The binder covered a largely helical surface of a bacterial DUF4065 domain-containing protein, where a hydrophobic patch was bordered by loops and charged side chains.

Target: MMTNLKLQKLLYYAQGFNLALFNQPLFLEEIKAWQYGPVVEEVYRTYKEYLRGPLPEPEDFNPEVMTLEERELIDEVYSVFGKYTGTILVNLTHQEKPWMDTELNQTITHELMSDYFKSQIIKD

Starting minibinder, 63 residues: QSRSRSLAGLSEEHVEAIIELLEASDEAFEAGLGPSAALEDADVALYRFLEENGIDEEDFFRQ

Here is the predicted structure of the unmutated complex.
Amino acid sequence: MMTNLKLQKLLYYAQGFNLALFNQPLFLEEIKAWQYGPVVEEVYRTYKEYLRGPLPEPEDFNPEVMTLEERELIDEVYSVFGKYTGTILVNLTHQEKPWMDTELNQTITHELMSDYFKSQIIKD
Amino acid sequence: QSRSRSLAGLSEEHVEAIIELLEASDEAFEAGLGPSAALEDADVALYRFLEENGIDEEDFFRQ
């Protein structure tokens, strides 16, 4: 079971790449710039409430909620970043413009994420 | 079946699905590591440090 810290970073990467590839958000919750990197505050607080216990099961987990492309994106994000600990991911995000250009405790905008992650995909 | 969903309702359902997919991938990854993964990683050590010293987790990570 992954830590809350690691989950937040993977959510950030998933959103950033989705914005870059499909020009729309994967989820609508805002991402905030914390001292320890990007955090989806709403998810963080839910996960923190269940410290060592299992997360509450979604009332209706339905994989059909997501498109095939979105599911493939999540698999790819995990394949690239999932091997890192949350602490390593924090260090990576500290070197990326979306976090660097956002003041602490402010929302990392979709524009910042889209611009940055597009530059990461279109490298030739 | 409901294709007409509010922005908030869709967002909640969507993020929960994303989390489940990430956790499934993480379970598969951990299952493939074998005994060498028994070494404590930095995240676990950090969380233990915070707990042992009574440091509020959110305060620490936020600020």
């Amino acid at each position: 079971m992954m830590t809350n810290l690691k989950l937040q970073k993977l959510l950030y990467y998933a959103q950033g790449f989705n914005l870059a590839l499909f020009n729309q958000p994967l989820f609508l919750e805002e991402i905030k710039a914390w001292q320890y990197g990007p955090v989806v505050e709403e998810v963080y607080r839910t996960y923190k409430e269940y410290l060592r216990g299992p997360l509450p099961e979604p009332e209706d987990f339905n994989p059909e909620v997501m498109t095939l492309e979105e599911r493939e994106l999540i698999d790819e994000v995990y394949s690239v970043f999932g091997k890192y600990t949350g602490t390593i991911l924090v260090n990576l995000t500290h070197q990326e413009k979306p976090w660097m250009d956002t003041e602490l405790n402010q929302t990392i905008t979709h524009e910042l994420m889209s611009d940055y992650f597009k530059s990461q995909i279109i490298k030739d | 079946q409901s294709r007409s969903r509010s922005l908030a309702g869709l967002s909640e359902e969507h993020v929960e699905a994303i989390i489940e997919l990430l956790e499934a991938s993480d379970e598969a990854f951990e299952a493939g590591l074998g005994p060498s993964a028994a070494l404590e990683d930095a995240d676990v050590a950090l969380y233990r440090f915070l707990e042992e010293n009574g440091i509020d987790e959110e305060d620490f990570f936020r600020q």

The binder's first helix lay along target L7, L10, F27, I74 and Y78. Its second met target T3 and the segment around T85, and its third reached target W34, Y36 and Y44. All structures and binding effects here were computed, not measured, and may be mistaken. Each candidate was built on, and compared with, the best design so far, called the working design.

## Candidate 1: positions 7, 46 and 60

With L7H+L46G+F60M, predicted affinity fell sharply, and the binder could not be placed reliably. Binder L7 had rested on target L28, and binder F60 on target Y36. Binder L46 had hardly reached the target, but glycine there may have destabilized the second helix. The starting design was kept.

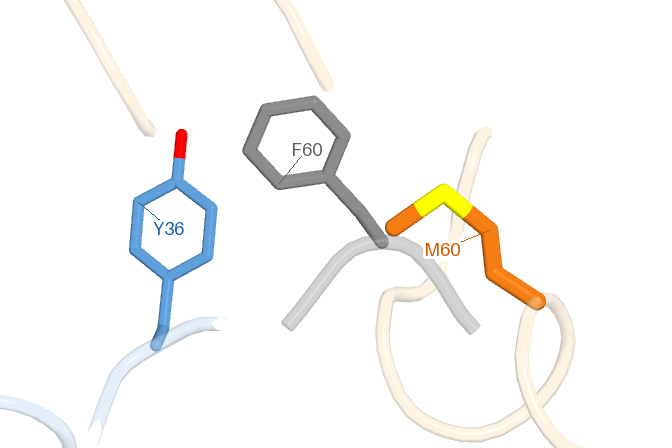
F60M near target Y36, overlaid on the earlier pose, with the old side chain gray, the new one orange and the target blue. Dashes in these pictures mark polar contacts in a single prediction; a bond that most other predictions lack is treated as absent in the text.

## Candidate 2: positions 5, 57 and 62

R5K+E57F+R62S caused a steep fall in predicted affinity and left the binding mode uncertain. Binder E57 had hydrogen-bonded to target Y44, while binder R62 had lain against target W34 and formed a salt bridge with E41. Phenylalanine could not supply that hydrogen bond, nor serine that charge. Binder R5 had only grazed the target.

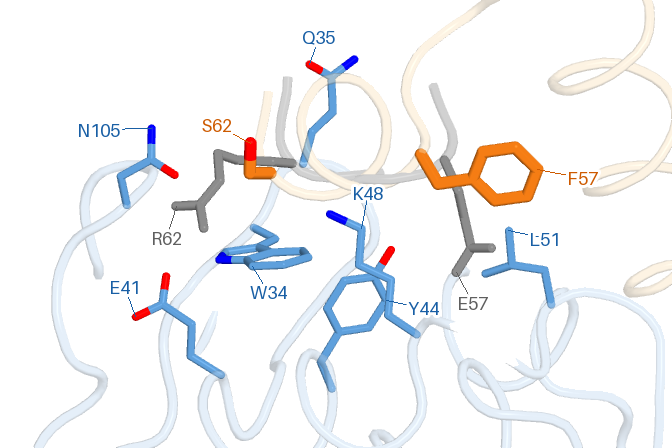
R62S and E57F among target W34, E41, Y44 and K48.

## Candidate 3: positions 14 and 57

Predicted affinity dropped far with H14L+E57S, and no dependable complex emerged. Binder H14 had touched target V65 and M66 and hydrogen-bonded to E70. Leucine lacked its polar atoms, and serine at 57 may have been too short to reach target Y44. Either could have mattered.

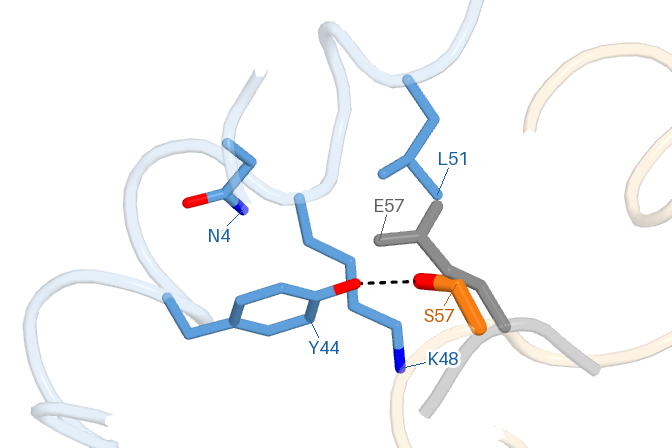
E57S near target Y44 and K48.

## Candidate 4: positions 47 and 62

Y47S+R62I also lowered predicted affinity greatly, leaving the pose unresolved. Binder Y47 had covered target T3 and L5 and hydrogen-bonded to the L5 backbone. Serine offered far less surface, and isoleucine at 62 could not pair with target E41. The starting design remained the reference.

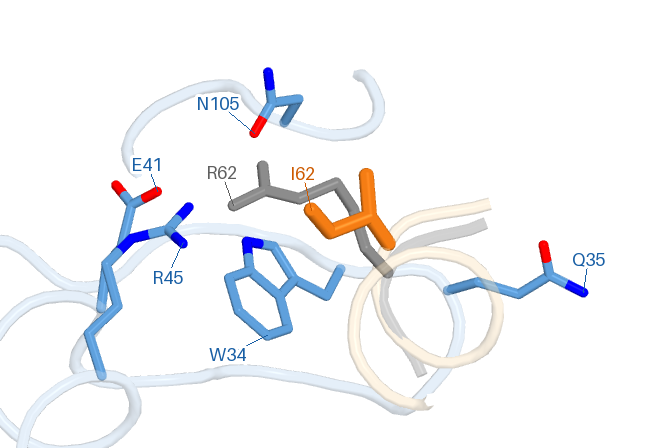
R62I beside target W34, E41 and R45.

## Candidate 5: positions 19 and 22

With I19V+L22F, predicted affinity rose. Binder L22 had touched target L10, I74 and Y78; phenylalanine kept these and also reached L7, L11, A14 and V77. The smaller binder V19 stayed on target L7 and traded V43 for Y47. Better filling of a hydrophobic pocket was the likely reason, although the substitutions were not tested apart. This became the working design.

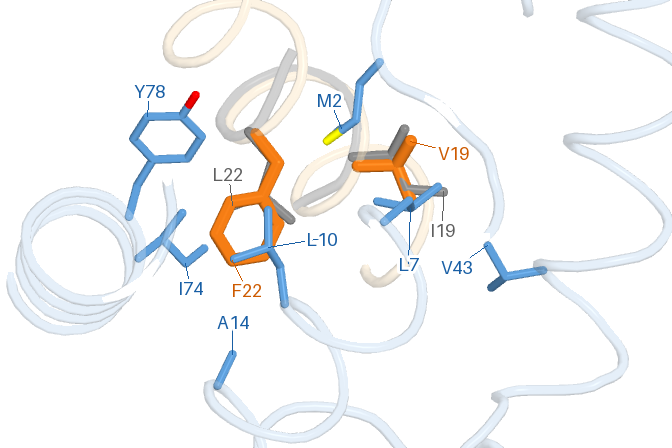
L22F and I19V among target L7, L10, I74 and Y78.

## Candidate 6: positions 22 and 63

F22W+Q63N brought a fall in predicted affinity. Tryptophan reached target M2 and hydrogen-bonded to the I74 backbone, but lost A14 and V77, and binder H14 let go of target M66 and E70. The larger ring may have fitted less well and shifted the helix. Binder position 63 remained peripheral.

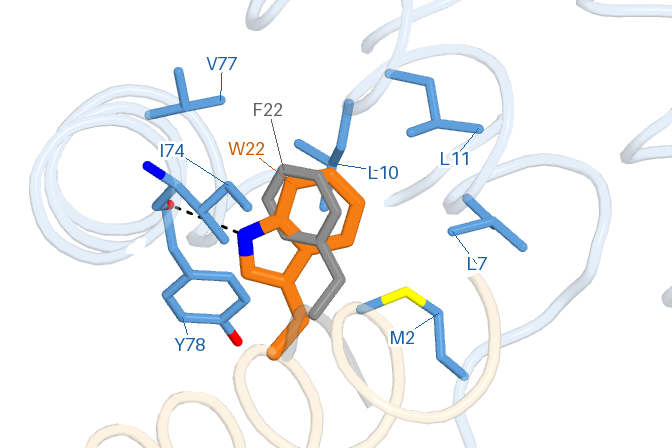
F22W surrounded by target M2, L10, I74 and Y78.

## Candidate 7: positions 4 and 23

Predicted affinity declined with S4T+E23G. Binder E23 had lain against target M2 and Y47 and hydrogen-bonded to the tyrosine, whereas glycine merely brushed M2. That loss, with glycine's poor helix propensity, seemed a likelier cause than binder T4, which hardly met the target.

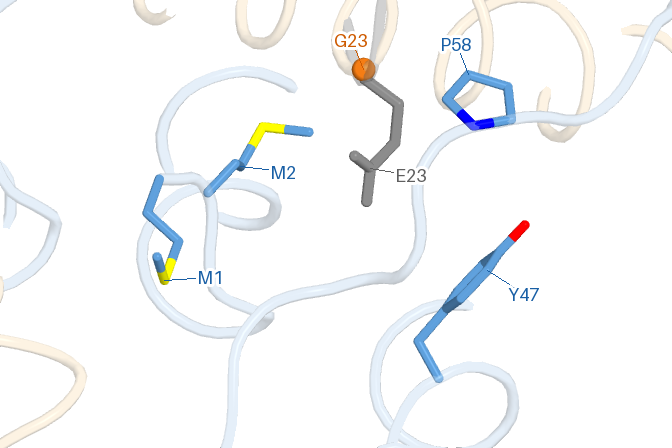
E23G near target M2 and Y47.

## Candidate 8: positions 3, 15 and 43

R3K+V15I+D43L sent predicted affinity far down, with no trustworthy placement. Binder D43 had hydrogen-bonded to target T3 and T87 and to the backbone of G86 and T87, a role leucine's side chain could not fill. The other substitutions were conservative: binder R3 had no lasting contact, and position 15, facing target F27, stayed hydrophobic.

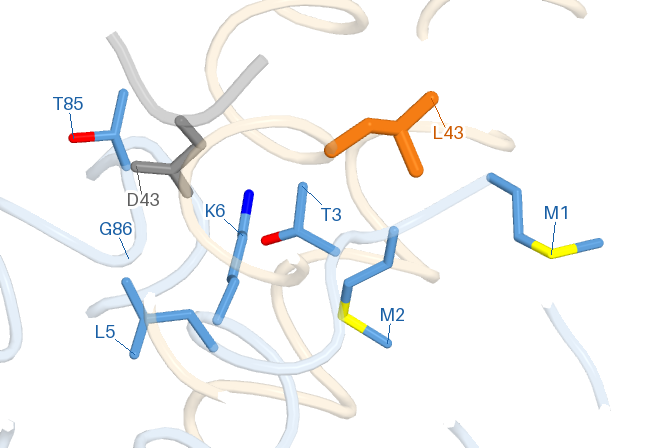
D43L overlaid on the earlier pose, near target T3, T85 and G86.

## Candidate 9: positions 15, 22 and 25

A large fall in predicted affinity followed V15Y+F22I+S25I, and the model found no convincing fit. Isoleucine removed the ring from the pocket around target L10. Meanwhile, bulkier groups replaced binder V15, against target F27, and binder S25, against target Y78. Underfilling and crowding may have combined.

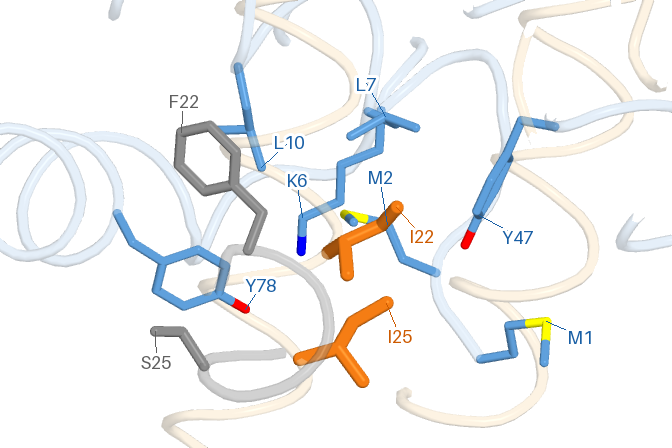
F22I and S25I overlaid on the earlier pose, near target L7, L10 and Y78.

## Candidate 10: positions 21 and 58

Under L21F+E58K, predicted affinity plunged and the binder's position became uncertain. Binder E58 had formed salt bridges with target R45 and K48, so lysine probably turned attraction into repulsion. The ring replacing binder L21, beside target R71 and I74, could also have contributed.

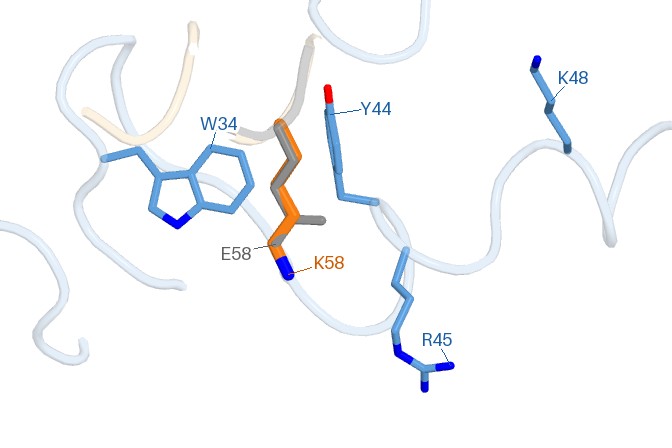
E58K near target W34, R45 and K48.

## Candidate 11: positions 15, 40 and 57

V15I+E40L+E57D raised predicted affinity. Binder D57 kept the hydrogen bond to target Y44 and gained a salt bridge with K48, which now paired with binder D56 too, instead of E58. Binder I15 met the same target residues as valine, F27, E29 and V43, and L40 made no lasting contact. The rearranged charge pairing may have helped, and all three substitutions entered the working design. Their success also suggested that V15I had not been the main problem in candidate 8.

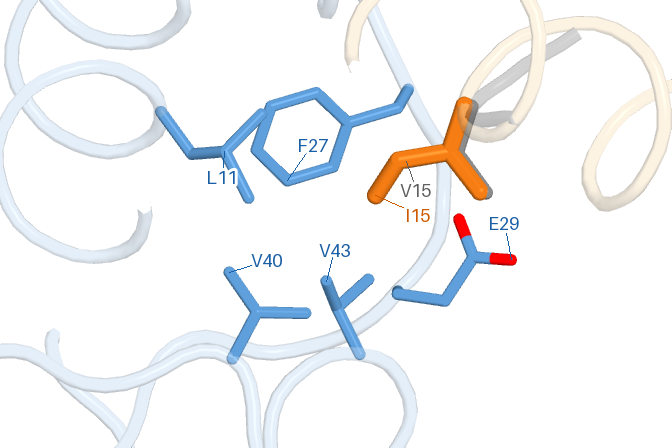
V15I among target F27, E29 and V43.

## Candidate 12: positions 15, 22 and 43

Predicted affinity fell heavily with I15K+F22Y+D43T, and no reliable pose was found. Lysine brought a charge beside target F27, tyrosine added a hydroxyl to the pocket-filling ring, and threonine removed the carboxylate near target T3 and G86. Each was a plausible liability.

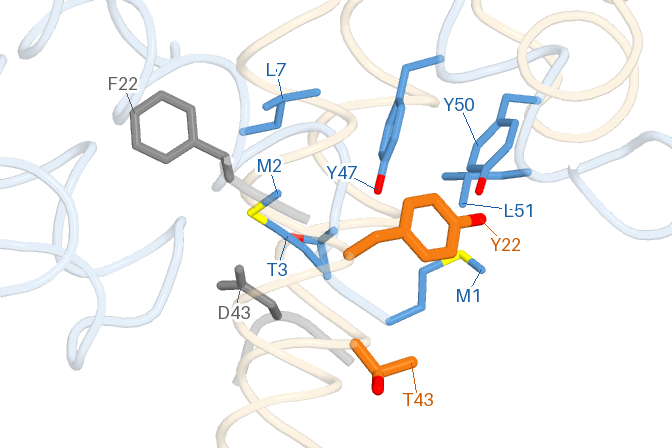
F22Y and D43T overlaid on the earlier pose, near target T3, L7 and Y47.

## Candidate 13: positions 25, 32 and 39

S25A+G32E+L39Y produced a rise in predicted affinity. Where binder L39 had made no steady contact, tyrosine lay against target K83 and T85 and hydrogen-bonded to the K83 backbone. Binder L40 now touched target T85, though D43 lost its bond to target T3. Binder A25 stayed on target Y78, and E32 stayed clear of the target. The tyrosine's reach and better helix formers at 25 and 32 could both have helped. This became the working design.

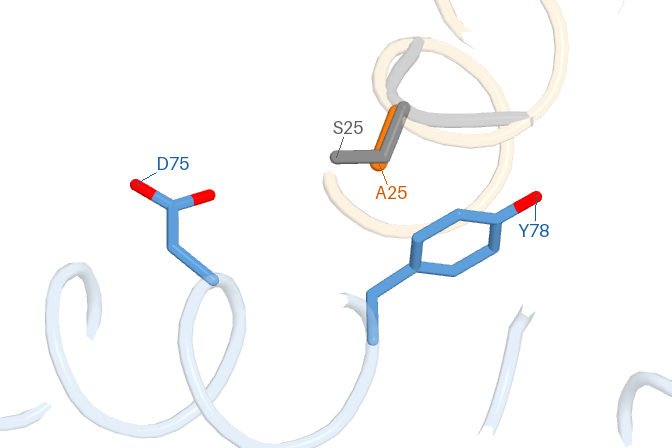
S25A beside target D75 and Y78.

## Candidate 14: positions 40, 44 and 61

With L40A+V44L+F61I, predicted affinity dropped steeply. Binder I61 still touched target L5, W34 and Y36 but lost the backbone hydrogen bond to Q35. Binder A40 nearly left target T85, and Y39 lost both T85 and its bond to K83. A new contact between binder L44 and target R52 apparently did not compensate.

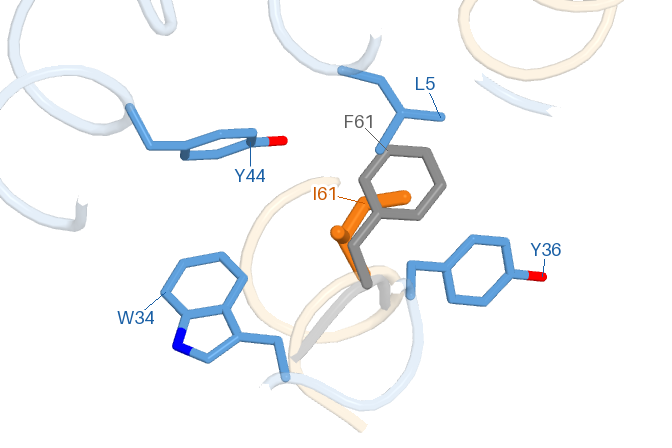
F61I among target L5, W34 and Y36.

## Candidate 15: positions 14, 23 and 57

H14F+E23D+D57P cut predicted affinity severely. Binder F14 spread over target L26, V65, M66 and E70 but lacked histidine's hydrogen bond to the L26 backbone. The shorter binder D23 kept target Y47 and lost M2. Proline at 57 gave up the bonds to target Y44 and K48. The lost polar pairings probably outweighed the added packing.

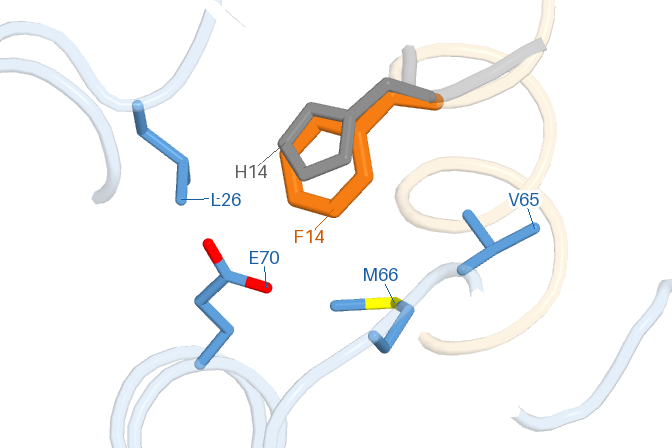
H14F near target L26, V65, M66 and E70.

## Candidate 16: positions 14 and 29

For H14F+F29L, the fall in predicted affinity was again large. Binder F14 once more lacked the bond to target L26, while binder L29 kept target Y78 but no longer reached K83. Binder I18 also lost target F27, and F22 lost A14, suggesting a less well seated first helix. The recurrence cast suspicion on H14F without isolating it.

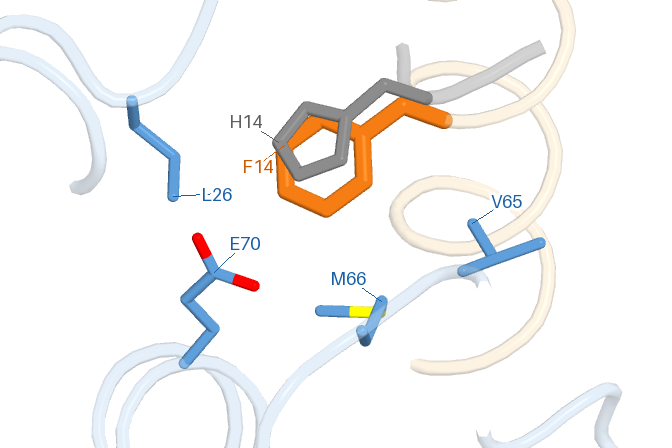
H14F between target L26, M66 and E70.

## Candidate 17: positions 13 and 21

E13Q+L21R lowered predicted affinity. Binder R21 kept leucine's contacts with target M66, R71 and I74 and added a salt bridge to D75, but its charge sat close to that of R71. Repulsion may have offset the gain. Binder position 13 stayed marginal.

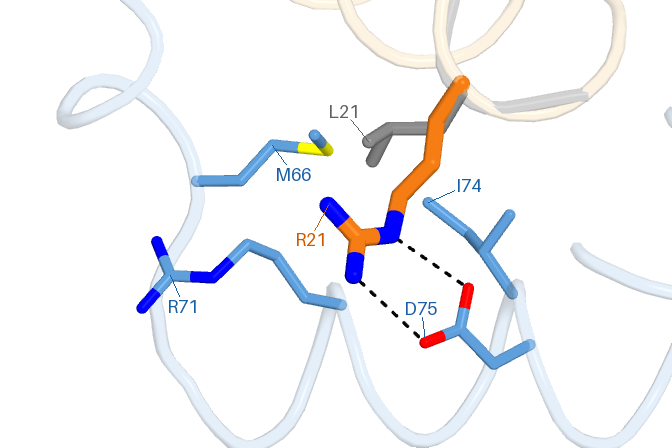
L21R near target R71, I74 and D75.

## Candidate 18: positions 16 and 21

Predicted affinity went down with E16K+L21Y. Binder Y21 retained leucine's partners and hydrogen-bonded to target D75, while position 16 stayed off the interface. Elsewhere binder F22 lost target L7, and L40 lost T85, but other contacts formed, so the cause was unclear.

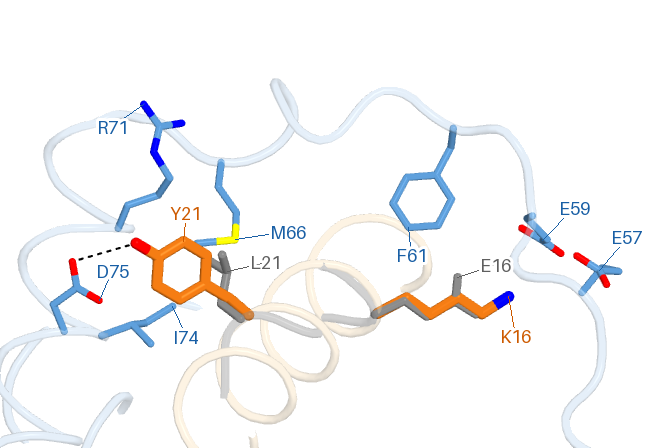
L21Y and E16K with target F61, M66, R71 and D75.

## Candidate 19: positions 40 and 56

L40F+D56E led to a large fall in predicted affinity. Phenylalanine lost leucine's contact with target T85. Binder E56 preserved the salt bridge to target K48, although D57 no longer rested against target Y44. These modest changes did not account for so large an effect.

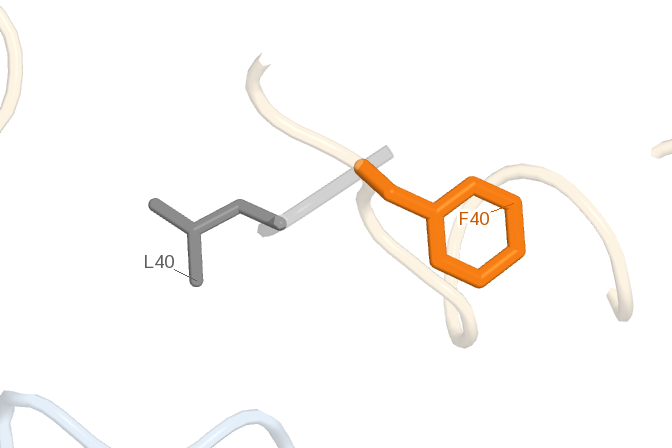
L40F, with the old binder overlaid on the new pose and no target residue close enough to draw.

## What the surface asked for

The best design was candidate 13, carrying V15I+I19V+L22F+S25A+G32E+L39Y+E40L+E57D. Its predicted affinity was far above that of the start, and its interface was modelled with confidence.

Final design: QSRSRSLAGLSEEHIEAIVELFEAADEAFEAELGPSAAYLDADVALYRFLEENGIDDEDFFRQ

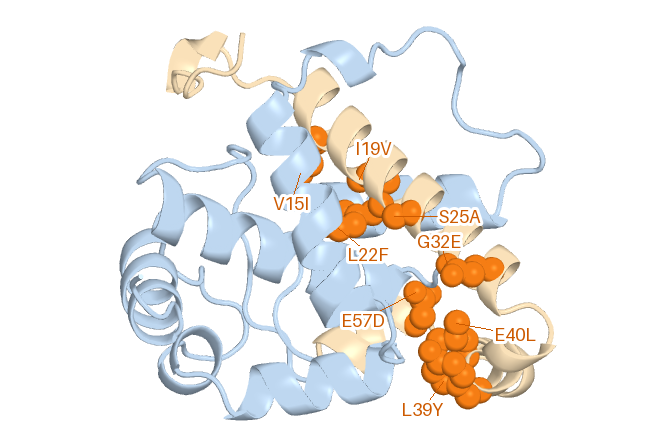
The final complex, with the target pale blue, the binder pale orange and the substituted side chains as orange spheres.

Because substitutions came in groups, preferences at single positions remained inferences. On the binder's first helix, the predictions favored phenylalanine at 22 in the pocket lined by target L10, I74 and Y78, flanked by aliphatic residues at 15, 18, 19 and 21. They also favored a small residue at 25, an aromatic ring at 29, and hydrogen bonding from binder H14, E23 and D26.

On the second helix, they favored tyrosines at 39 and 47, each combining packing with a hydrogen bond to the target backbone, along with leucine at 40 and aspartate at 43. Toward the binder's C-terminus, they favored acids at 56 to 58 facing target R45 and K48, aromatic rings at 60 and 61 on target Y36, and arginine at 62 opposite target E41.

The predictions argued against replacing hydrogen-bonding side chains with hydrophobic ones, putting glycine into helices, placing positive charge beside target R45, K48 or R71, and moving away from phenylalanine at 22.